Target, an S1 motif domain-containing protein from Sulfolobaceae: MFFDDFQVGQKWESKGRTITDADVVIFTGMTGALNPLFLDEEYGKKTRFKGRIVPGLLTASIAVGLTYQLSSDPFGEGFVALTRLEMDAKRPVKIGDTLKAVIEVTDKKEREKDGRVYLTIRTLNQLGEEVMTLKMEILCNKRS

Starting design, a 63-residue minibinder: GMTASVEMKDPKYEDMEEEAEEFLREQADKVSSVFEMMMAAEQFLDFNGIDAIDVTITVEEDD

In silico complex, binder last:
Amino acid sequence: MFFDDFQVGQKWESKGRTITDADVVIFTGMTGALNPLFLDEEYGKKTRFKGRIVPGLLTASIAVGLTYQLSSDPFGEGFVALTRLEMDAKRPVKIGDTLKAVIEVTDKKEREKDGRVYLTIRTLNQLGEEVMTLKMEILCNKRS
Amino acid sequence: GMTASVEMKDPKYEDMEEEAEEFLREQADKVSSVFEMMMAAEQFLDFNGIDAIDVTITVEEDD
């Protein structure tokens, strides 16, 4: 979407996405985050989480990915850059959890050649509990 | 310029906020994106045994 296409108060809800063991293996292998909390179930069982947990940044990446799948394509044509990200992990995410994103345009600030768009992505699990909130500032071109 | 702030939700980690932000200042010249800086923040948490649920991390690319 271009800057001009966003409206403050605009909302989307994504489809669900179940987190698999393969997701964690691929993410940790790609990033080097080879922590036993993500990869060793016997280790995880001895923690307060009582099993492996999904890396916080993987949850964030999936939530952003769910936003890409919206028919309106917020991060498509016109998107320039992510200029600010606040990540607030609220609850642990487990392998087998199903995540859904609720996306809202909270503000927009016009500039001379482009503009800044502010998004909040609330990530919910299968129980309707919020597991993560992302606050994003993106830079978008104008249509003209 | 890249900047980061770290807010610890658990009082037992409050002394770690300055240490985290100092580490991230050292990384700022080595990263090229908000996402890479967020990865550096997660590495600090992992190295110090701090769970992401105990922290709010904000990364911003300055004008």
């Amino acid at each position: 979407m271009f800057f001009d296409d966003f409206q403050v108060g605009q909302k989307w809800e994504s489809k669900g996405r179940t987190i698999t063991d393969a997701d964690v293996v691929i993410f940790t292998g790609m990033t080097g985050a080879l922590n036993p909390l993500f990869l060793d179930e016997e280790y995880g069982k001895k923690t307060r989480f009582k099993g492996r947990i999904v890396p916080g940044l993987l949850t964030a990446s999936i939530a952003v990915g769910l936003t890409y799948q919206l028919s309106s394509d917020p991060f498509g044509e016109g998107f320039v850059a992510l200029t600010r990200l606040e990540m607030d992990a609220k609850r642990p995410v487990k392998i087998g959890d199903t995540l859904k994103a609720v996306i809202e345009v909270t503000d927009k600030k016009e500039r001379e050649k482009d503009g800044r768009v502010y998004l909040t992505i609330r990530t919910l699990n299968q129980l309707g509990e919020e597991v993560m909130t992302l606050k994003m500032e993106i830079l978008c071109n104008k249509r003209s | 310029g890249m900047t980061a702030s770290v807010e610890m939700k658990d009082p037992k980690y409050e002394d770690m906020e300055e240490e985290a932000e100092e580490f991230l200042r050292e990384q700022a010249d080595k990263v090229s994106s908000v996402f890479e800086m967020m990865m550096a923040a997660e590495q600090f948490l992992d190295f110090n045994g701090i769970d992401a649920i105990d922290v709010t991390i904000t990364v911003e690319e300055d004008d």

The site combines an exposed target strand, Leu82 to Ala89, with a neighbouring surface that includes Thr31, Arg48, Phe49 and Leu57. The binder's second strand pairs with the target strand, its second helix rests against Thr31, Leu57 and Leu85, and the connecting loop reaches Arg48 and Phe49.

All structures and changes in binding described here are predicted, not measured. Substitutions are always in the binder, and the residues they touch are the target's. Each candidate is built from the best design so far and compared with it.

Problem: Alanine 52 in the loop grazes Ala89, and valine 55 in the strand grazes Met87, Asp88 and Ala89. What follows from changing alanine 52 to leucine and valine 55 to tyrosine?

Solution: The pair is predicted to be very damaging, and no reliable binding pose emerges. Both side chains grow, so crowding is plausible: a light contact need not mean spare room.

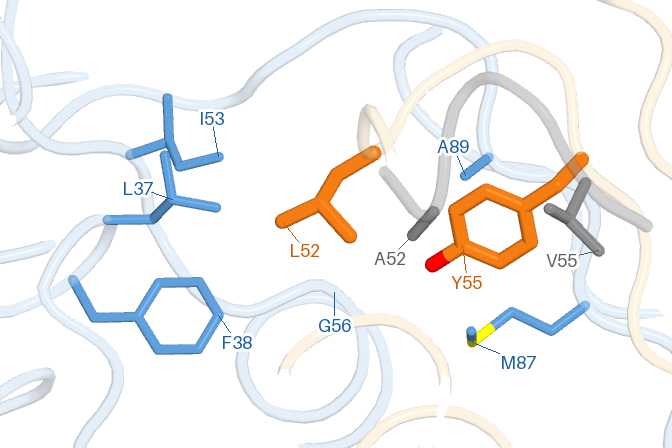
Alanine 52 to leucine and valine 55 to tyrosine near the target's Met87 and Ala89, with old side chains gray, new ones orange and target residues blue. Only one of the repeated predictions is pictured each time, with dashes for its possible hydrogen bonds; the text goes by what most predictions agree on, which may be fewer bonds.

Problem: Phenylalanine 35 in the helix brushes Leu57 and Ser61, while glutamate 60 in the strand forms a salt bridge with Arg84. How does the design fare with phenylalanine 35 to tyrosine and glutamate 60 to aspartate?

Solution: Predicted binding is sharply reduced, and the binder cannot be placed with confidence. The added hydroxyl may be awkward to bury, or the shorter acid may fall short of Arg84.

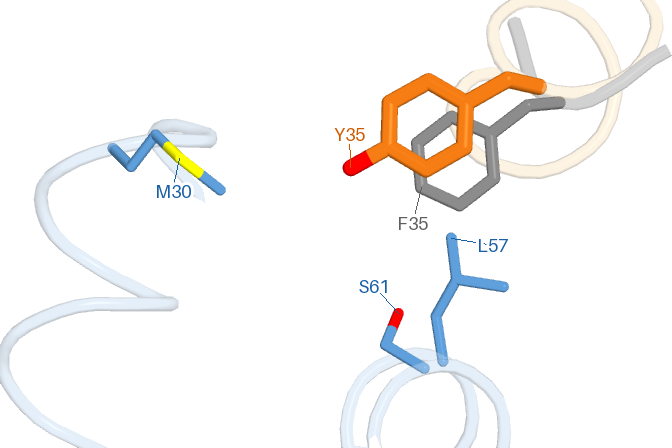
Phenylalanine 35 to tyrosine, overlaid on the earlier pose, near the target's Leu57 and Ser61.

Problem: Isoleucine 57 and valine 59 pair through their backbones with Met87 and Leu85. What is the effect of isoleucine 57 to tyrosine with valine 59 to asparagine?

Solution: This is expected to hurt badly, leaving no dependable pose. Both original side chains are hydrophobic and beta-branched, which favors a strand, so replacing them may undermine the backbone pairing.

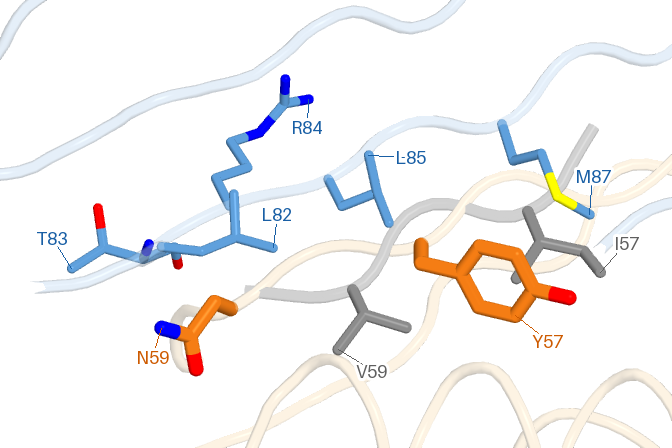
Isoleucine 57 to tyrosine and valine 59 to asparagine, overlaid on the earlier pose, beside the target's Leu85 and Met87.

Problem: Methionine 39 in the helix lies against Thr31 and Leu57. Threonine 56 in the strand touches Glu86 and hydrogen-bonds to Asp88. What happens with methionine 39 to leucine and threonine 56 to valine?

Solution: Predicted binding is greatly improved, and both substitutions are carried forward. Leu39 keeps the same partners, while Val56 rests on Glu86 and Asp88 without the hydrogen bond. The binder's Glu42 gains contacts with Gly56 and Met87, and its Ile53 with Arg48. A less flexible side chain at 39 and a strong strand former at 56 may seat the binder better, though their contributions cannot be separated.

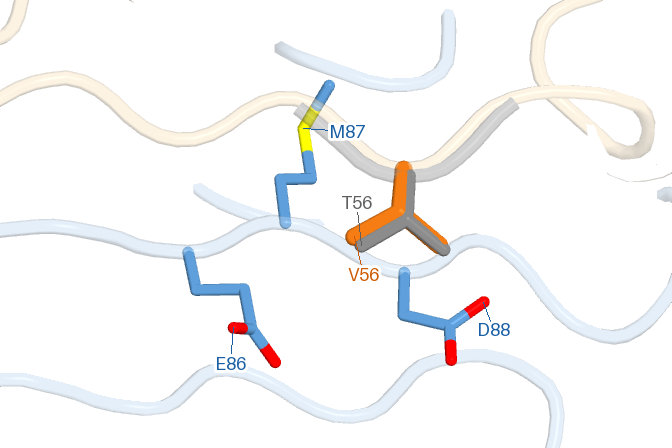
Threonine 56 to valine beside the target's Glu86, Met87 and Asp88.

Problem: Phenylalanine 35 now sits against Leu57, and glutamate 60 still pairs with Arg84. What do phenylalanine 35 to methionine and glutamate 60 to proline do?

Solution: They are predicted to impair binding severely, with no credible pose. Proline is the likelier cause, since it removes the charge and fits poorly in a strand.

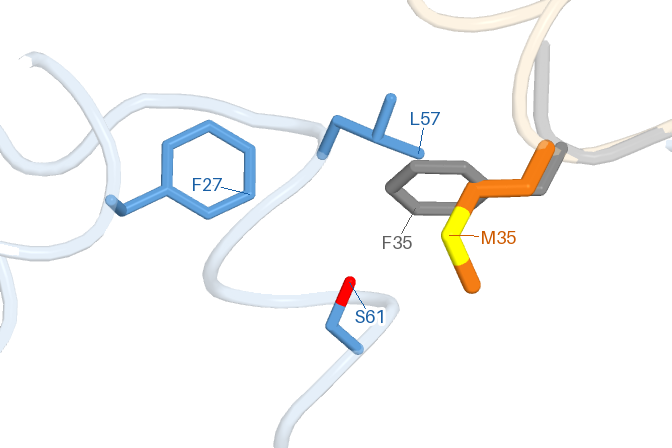
Phenylalanine 35 to methionine, overlaid on the earlier pose, near the target's Phe27, Leu57 and Ser61.

Problem: Glutamate 42 in the helix touches Gly56, Leu57 and Met87 and hydrogen-bonds to the Leu57 backbone. Aspartate 51 in the loop touches Phe49 and forms a salt bridge with Arg48. What comes of glutamate 42 to arginine and aspartate 51 to leucine?

Solution: The candidate is expected to reduce affinity greatly, and its placement is uncertain. Arginine's side chain cannot accept a backbone hydrogen bond as glutamate's can, which may matter here. Leucine also gives up a charge pair.

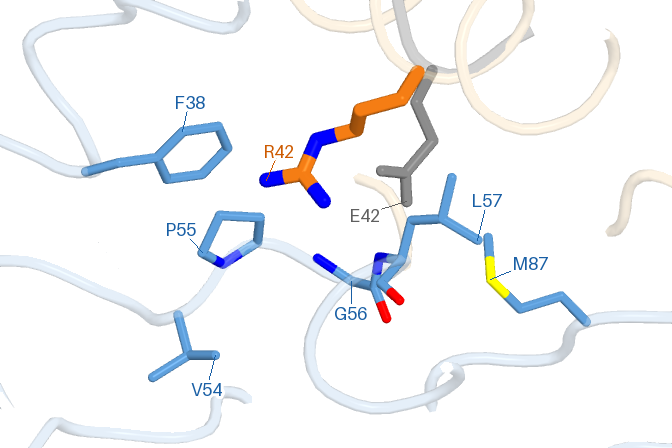
Glutamate 42 to arginine, overlaid on the earlier pose, near the target's Gly56, Leu57 and Met87.

Problem: Phenylalanine 35 contacts Leu57, and aspartate 54 in the loop forms a salt bridge with Arg48. How do phenylalanine 35 to methionine and aspartate 54 to glutamate compare?

Solution: Predicted binding is reduced. Met35 reaches both Leu57 and Leu82, and Glu54 keeps the salt bridge, but the binder's Ile53 loses Arg48 and Phe49. The longer acid may displace the loop, or methionine may support the interface less firmly than a ring.

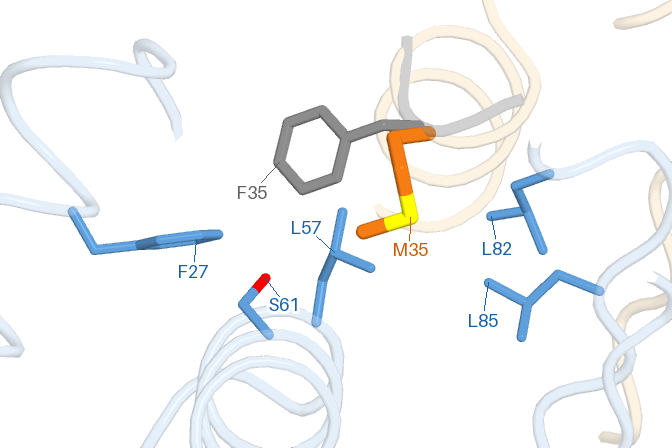
Phenylalanine 35 to methionine among the target's Leu57, Leu82 and Leu85.

Problem: Glutamate 42 hydrogen-bonds to the Leu57 backbone, and isoleucine 57 pairs with Met87. What results from glutamate 42 to leucine and isoleucine 57 to alanine?

Solution: The combination is expected to hurt. Leu42 touches Leu57 and Met87 but loses the hydrogen bond and the Gly56 contact. Ala57 keeps the backbone pairing. Hydrophobic contact may be a poor replacement for the polar anchor, and alanine may weaken the strand.

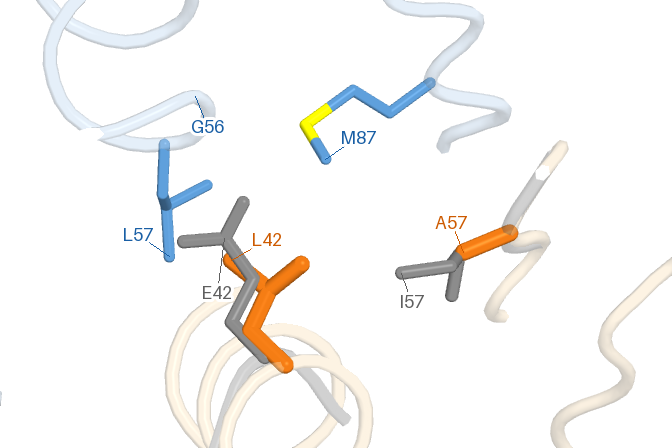
Glutamate 42 to leucine and isoleucine 57 to alanine near the target's Gly56, Leu57 and Met87.

Problem: In the loop, aspartate 51 engages Arg48 and Phe49, while isoleucine 53 touches those two plus Ala89, Arg91 and Pro92. What is predicted for aspartate 51 to alanine with isoleucine 53 to valine?

Solution: The pair is predicted to be advantageous and joins the best design so far. Both new residues lose Arg48 but keep their other partners. The binder's Asp46 gains Phe38, while its Glu42 loses contact with Gly56 and Met87. Smaller side chains may let the loop settle more easily, although the contacts alone do not explain the gain.

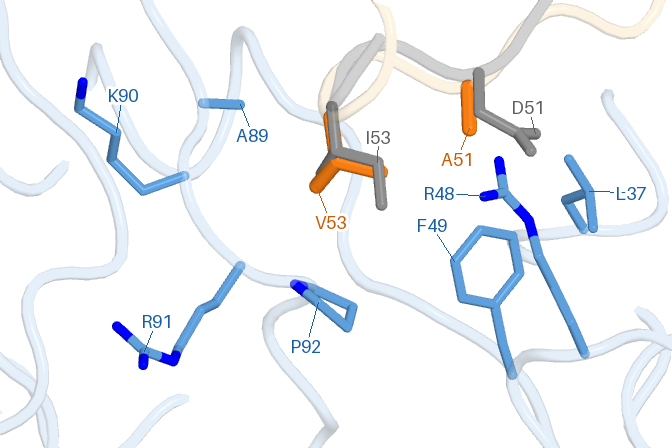
Aspartate 51 to alanine and isoleucine 53 to valine near the target's Arg48, Phe49 and Pro92.

Problem: Aspartate 54 holds the loop's remaining salt bridge to Arg48, and valine 56 rests on Glu86 and Asp88. What follows from aspartate 54 to lysine and valine 56 to threonine?

Solution: A steep fall in binding is predicted, without a trustworthy pose. Lysine puts a positive charge near Arg48, and threonine undoes half of an earlier favorable pair. Either could contribute.

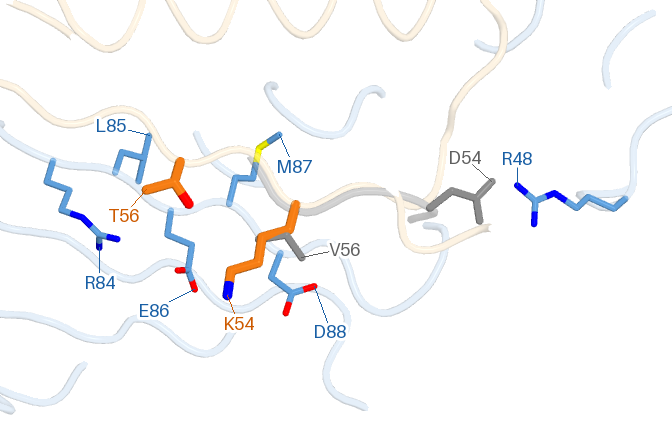
Aspartate 54 to lysine and valine 56 to threonine, overlaid on the earlier pose, near the target's Arg48, Glu86 and Asp88.

Problem: Valine 34 in the helix touches Leu82, Thr83 and Leu85, and valine 59 pairs with the Leu85 backbone. What is the effect of valine 34 to phenylalanine and valine 59 to tyrosine?

Solution: This is predicted to impair binding. Phe34 adds Arg84, and Tyr59 adds side-chain contact with Leu85. However, the binder's Phe35 and Leu39 lose Leu57, and its Met38 loses Met87. The two rings may wedge the helix away from the target.

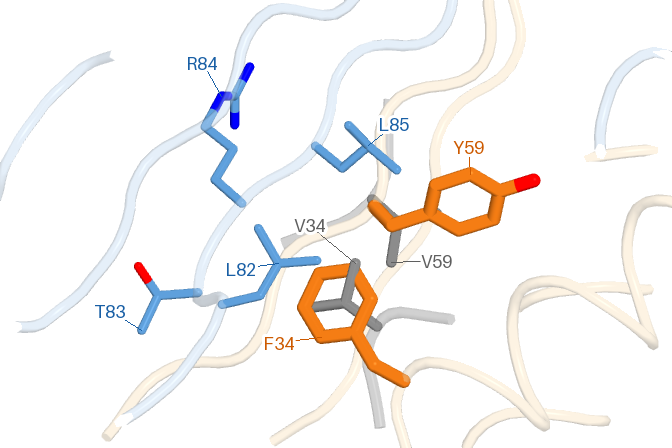
Valine 34 to phenylalanine and valine 59 to tyrosine along the target's Leu82 to Leu85.

Problem: Glutamate 42 touches Leu57 and hydrogen-bonds to its backbone, while aspartate 54 pairs with Arg48. How does the design respond to glutamate 42 to lysine and aspartate 54 to glutamate?

Solution: Predicted binding is much reduced, and no convincing pose remains. Glu54 was compatible with a pose in an earlier candidate, so suspicion falls more on Lys42, whose side chain cannot accept the hydrogen bond.

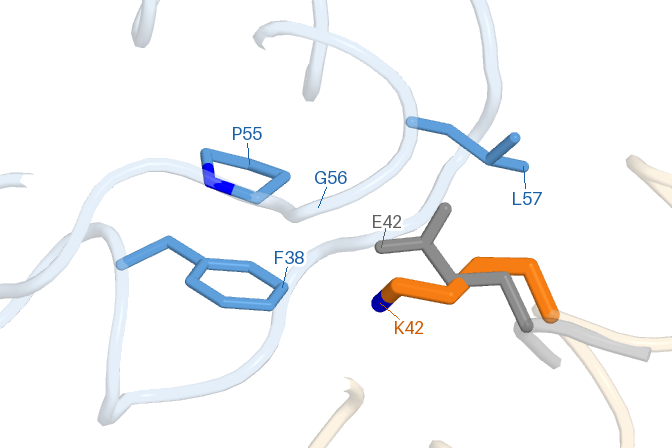
Glutamate 42 to lysine near the target's Pro55, Gly56 and Leu57.

Problem: Glutamate 42 bonds to the Leu57 backbone, and glutamate 60 to Arg84. What happens with glutamate 42 to arginine and glutamate 60 to asparagine?

Solution: These substitutions are predicted to be highly damaging, and the binder finds no reliable position. They probably remove two separate polar anchors at once, one on the helix and one on the strand.

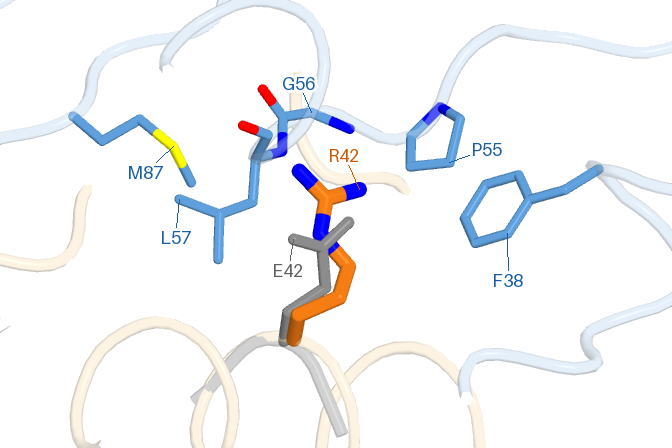
Glutamate 42 to arginine, overlaid on the earlier pose, near the target's Phe38, Gly56 and Leu57.

Problem: Alanine 52 lightly contacts Gly56 and Ala89, and aspartate 54 pairs with Arg48. What do alanine 52 to isoleucine and aspartate 54 to lysine bring?

Solution: They are expected to reduce affinity sharply. The pose shifts: Ile52 lies against Lys90, Arg91 and Pro92, while Lys54 touches Asp88 and forms a salt bridge with Glu86. The binder's Val53 and Val55 gain backbone bonds to Ala89 and Met87, but Val53 loses Phe49 and the binder's Phe35 loses Leu57. Added bulk and reversed charge may push the loop into a less favorable arrangement.

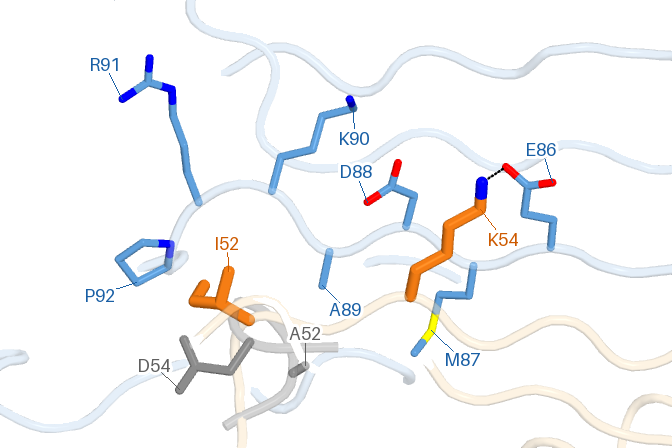
Alanine 52 to isoleucine and aspartate 54 to lysine along the target's Glu86 to Pro92.

Problem: Alanine 52 skims Gly56 and Ala89, and isoleucine 57 pairs with Met87. What is the outcome of alanine 52 to leucine with isoleucine 57 to alanine?

Solution: Predicted binding drops greatly. Leu52 presses against Gly56, Met87 and Ala89, and Ala57 keeps its backbone bond, so the contacts do not explain the loss. Strain at 52 or a less stable strand is possible.

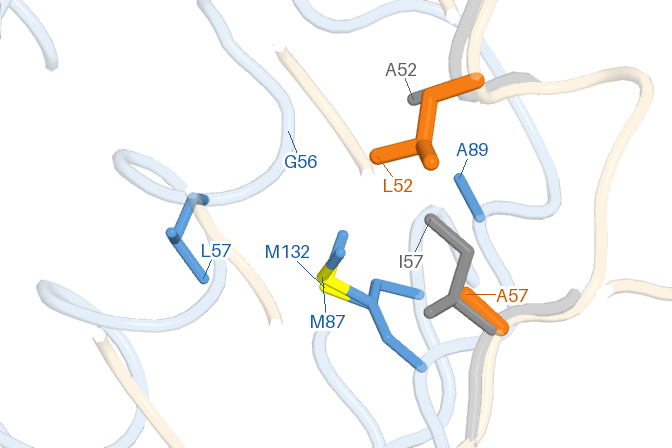
Alanine 52 to leucine and isoleucine 57 to alanine near the target's Gly56, Met87 and Ala89.

Problem: In the helix, glutamine 43 grazes Thr31, while aspartate 46 touches Asn35 and Phe38 and hydrogen-bonds to Asn35. What comes of glutamine 43 to asparagine and aspartate 46 to threonine?

Solution: The pair is expected to enhance affinity and is kept. Asn43 meets Ala33, and Thr46 retains both partners without the hydrogen bond. The binder's Glu42 moves its packing from Leu57 to Gly56. Uncharged threonine may suit the Phe38 ring better, and the shorter amide may fit more closely, but neither is tested alone.

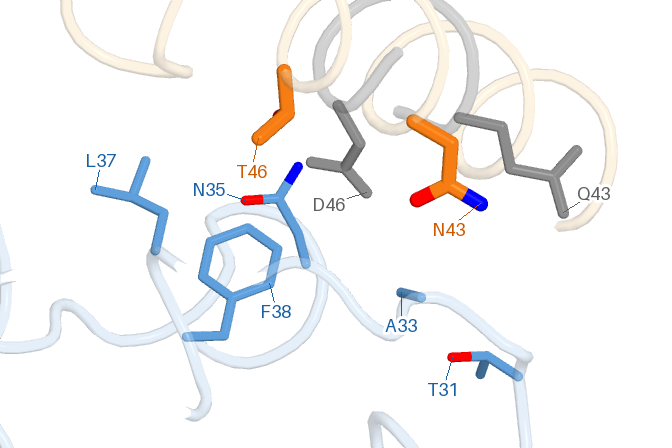
Glutamine 43 to asparagine and aspartate 46 to threonine near the target's Ala33, Asn35 and Phe38.

Problem: Methionine 38 in the helix touches Leu57, Leu85 and Met87, and glutamate 42 hydrogen-bonds to the backbone of Gly56 and Leu57. How do methionine 38 to glutamate and glutamate 42 to tryptophan fare?

Solution: They are expected to hurt severely, with no pose that can be trusted. The first likely buries a charge among hydrophobic residues, and the second replaces a hydrogen-bond acceptor with a bulky ring.

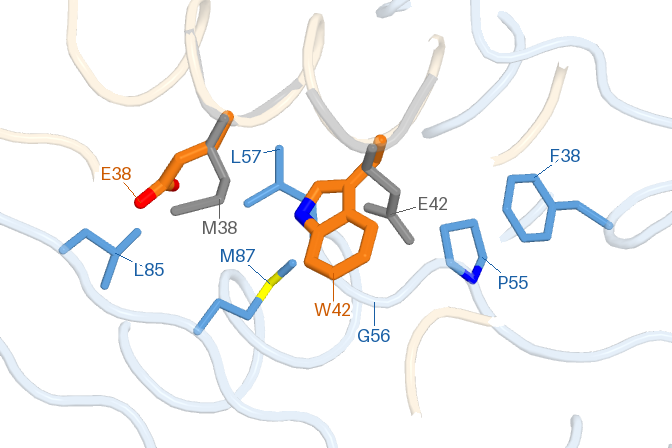
Methionine 38 to glutamate and glutamate 42 to tryptophan, overlaid on the earlier pose, near the target's Leu57, Leu85 and Met87.

The best design overall carries Leu39, Asn43, Thr46, Ala51, Val53 and Val56. Its interface is modelled with confidence, and its predicted binding is greatly improved over the start.

Final sequence: GMTASVEMKDPKYEDMEEEAEEFLREQADKVSSVFEMMLAAENFLTFNGIAAVDVVITVEEDD

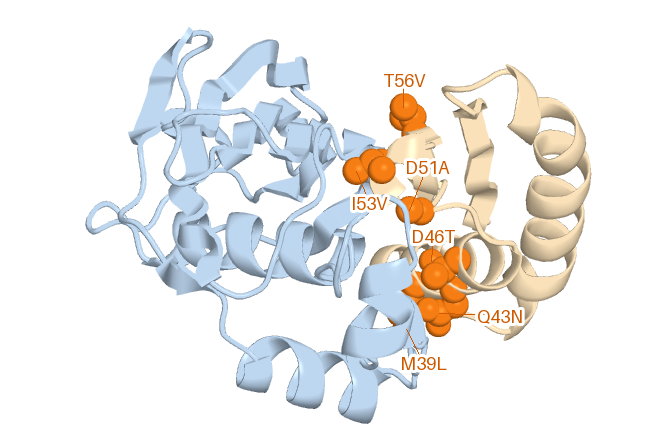
The final complex, with the target pale blue, the binder pale orange and the side chains that differ from the start as orange spheres.

The predictions favor a binder whose strand pairs through Ile57, Val59 and Glu61 with the target's Met87, Leu85 and Thr83, with beta-branched hydrophobic side chains at 56, 57 and 59. On the helix, they favor hydrophobic Val34, Phe35, Met38 and Leu39 over the target's Leu57, Leu82, Leu85 and Met87, followed by short, uncharged residues at 43 and 46. In the loop, they favor alanine at 51 and 52 and valine at 53.

Three binder acids appear worth keeping: Glu42 for the target's Gly56 and Leu57 backbone, Asp54 for its Arg48, and Glu60 for its Arg84. The binder's Lys9 also retains its salt bridge to the target's Asp88, though it is never varied. The predictions disfavor positive charge at 42 or 54, extra bulk at 52, paired rings at 34 and 59, charge at 38 and proline in the strand. Because substitutions come in pairs, each single-position preference is an inference. Overall, a close fit is favored over simply adding contacts.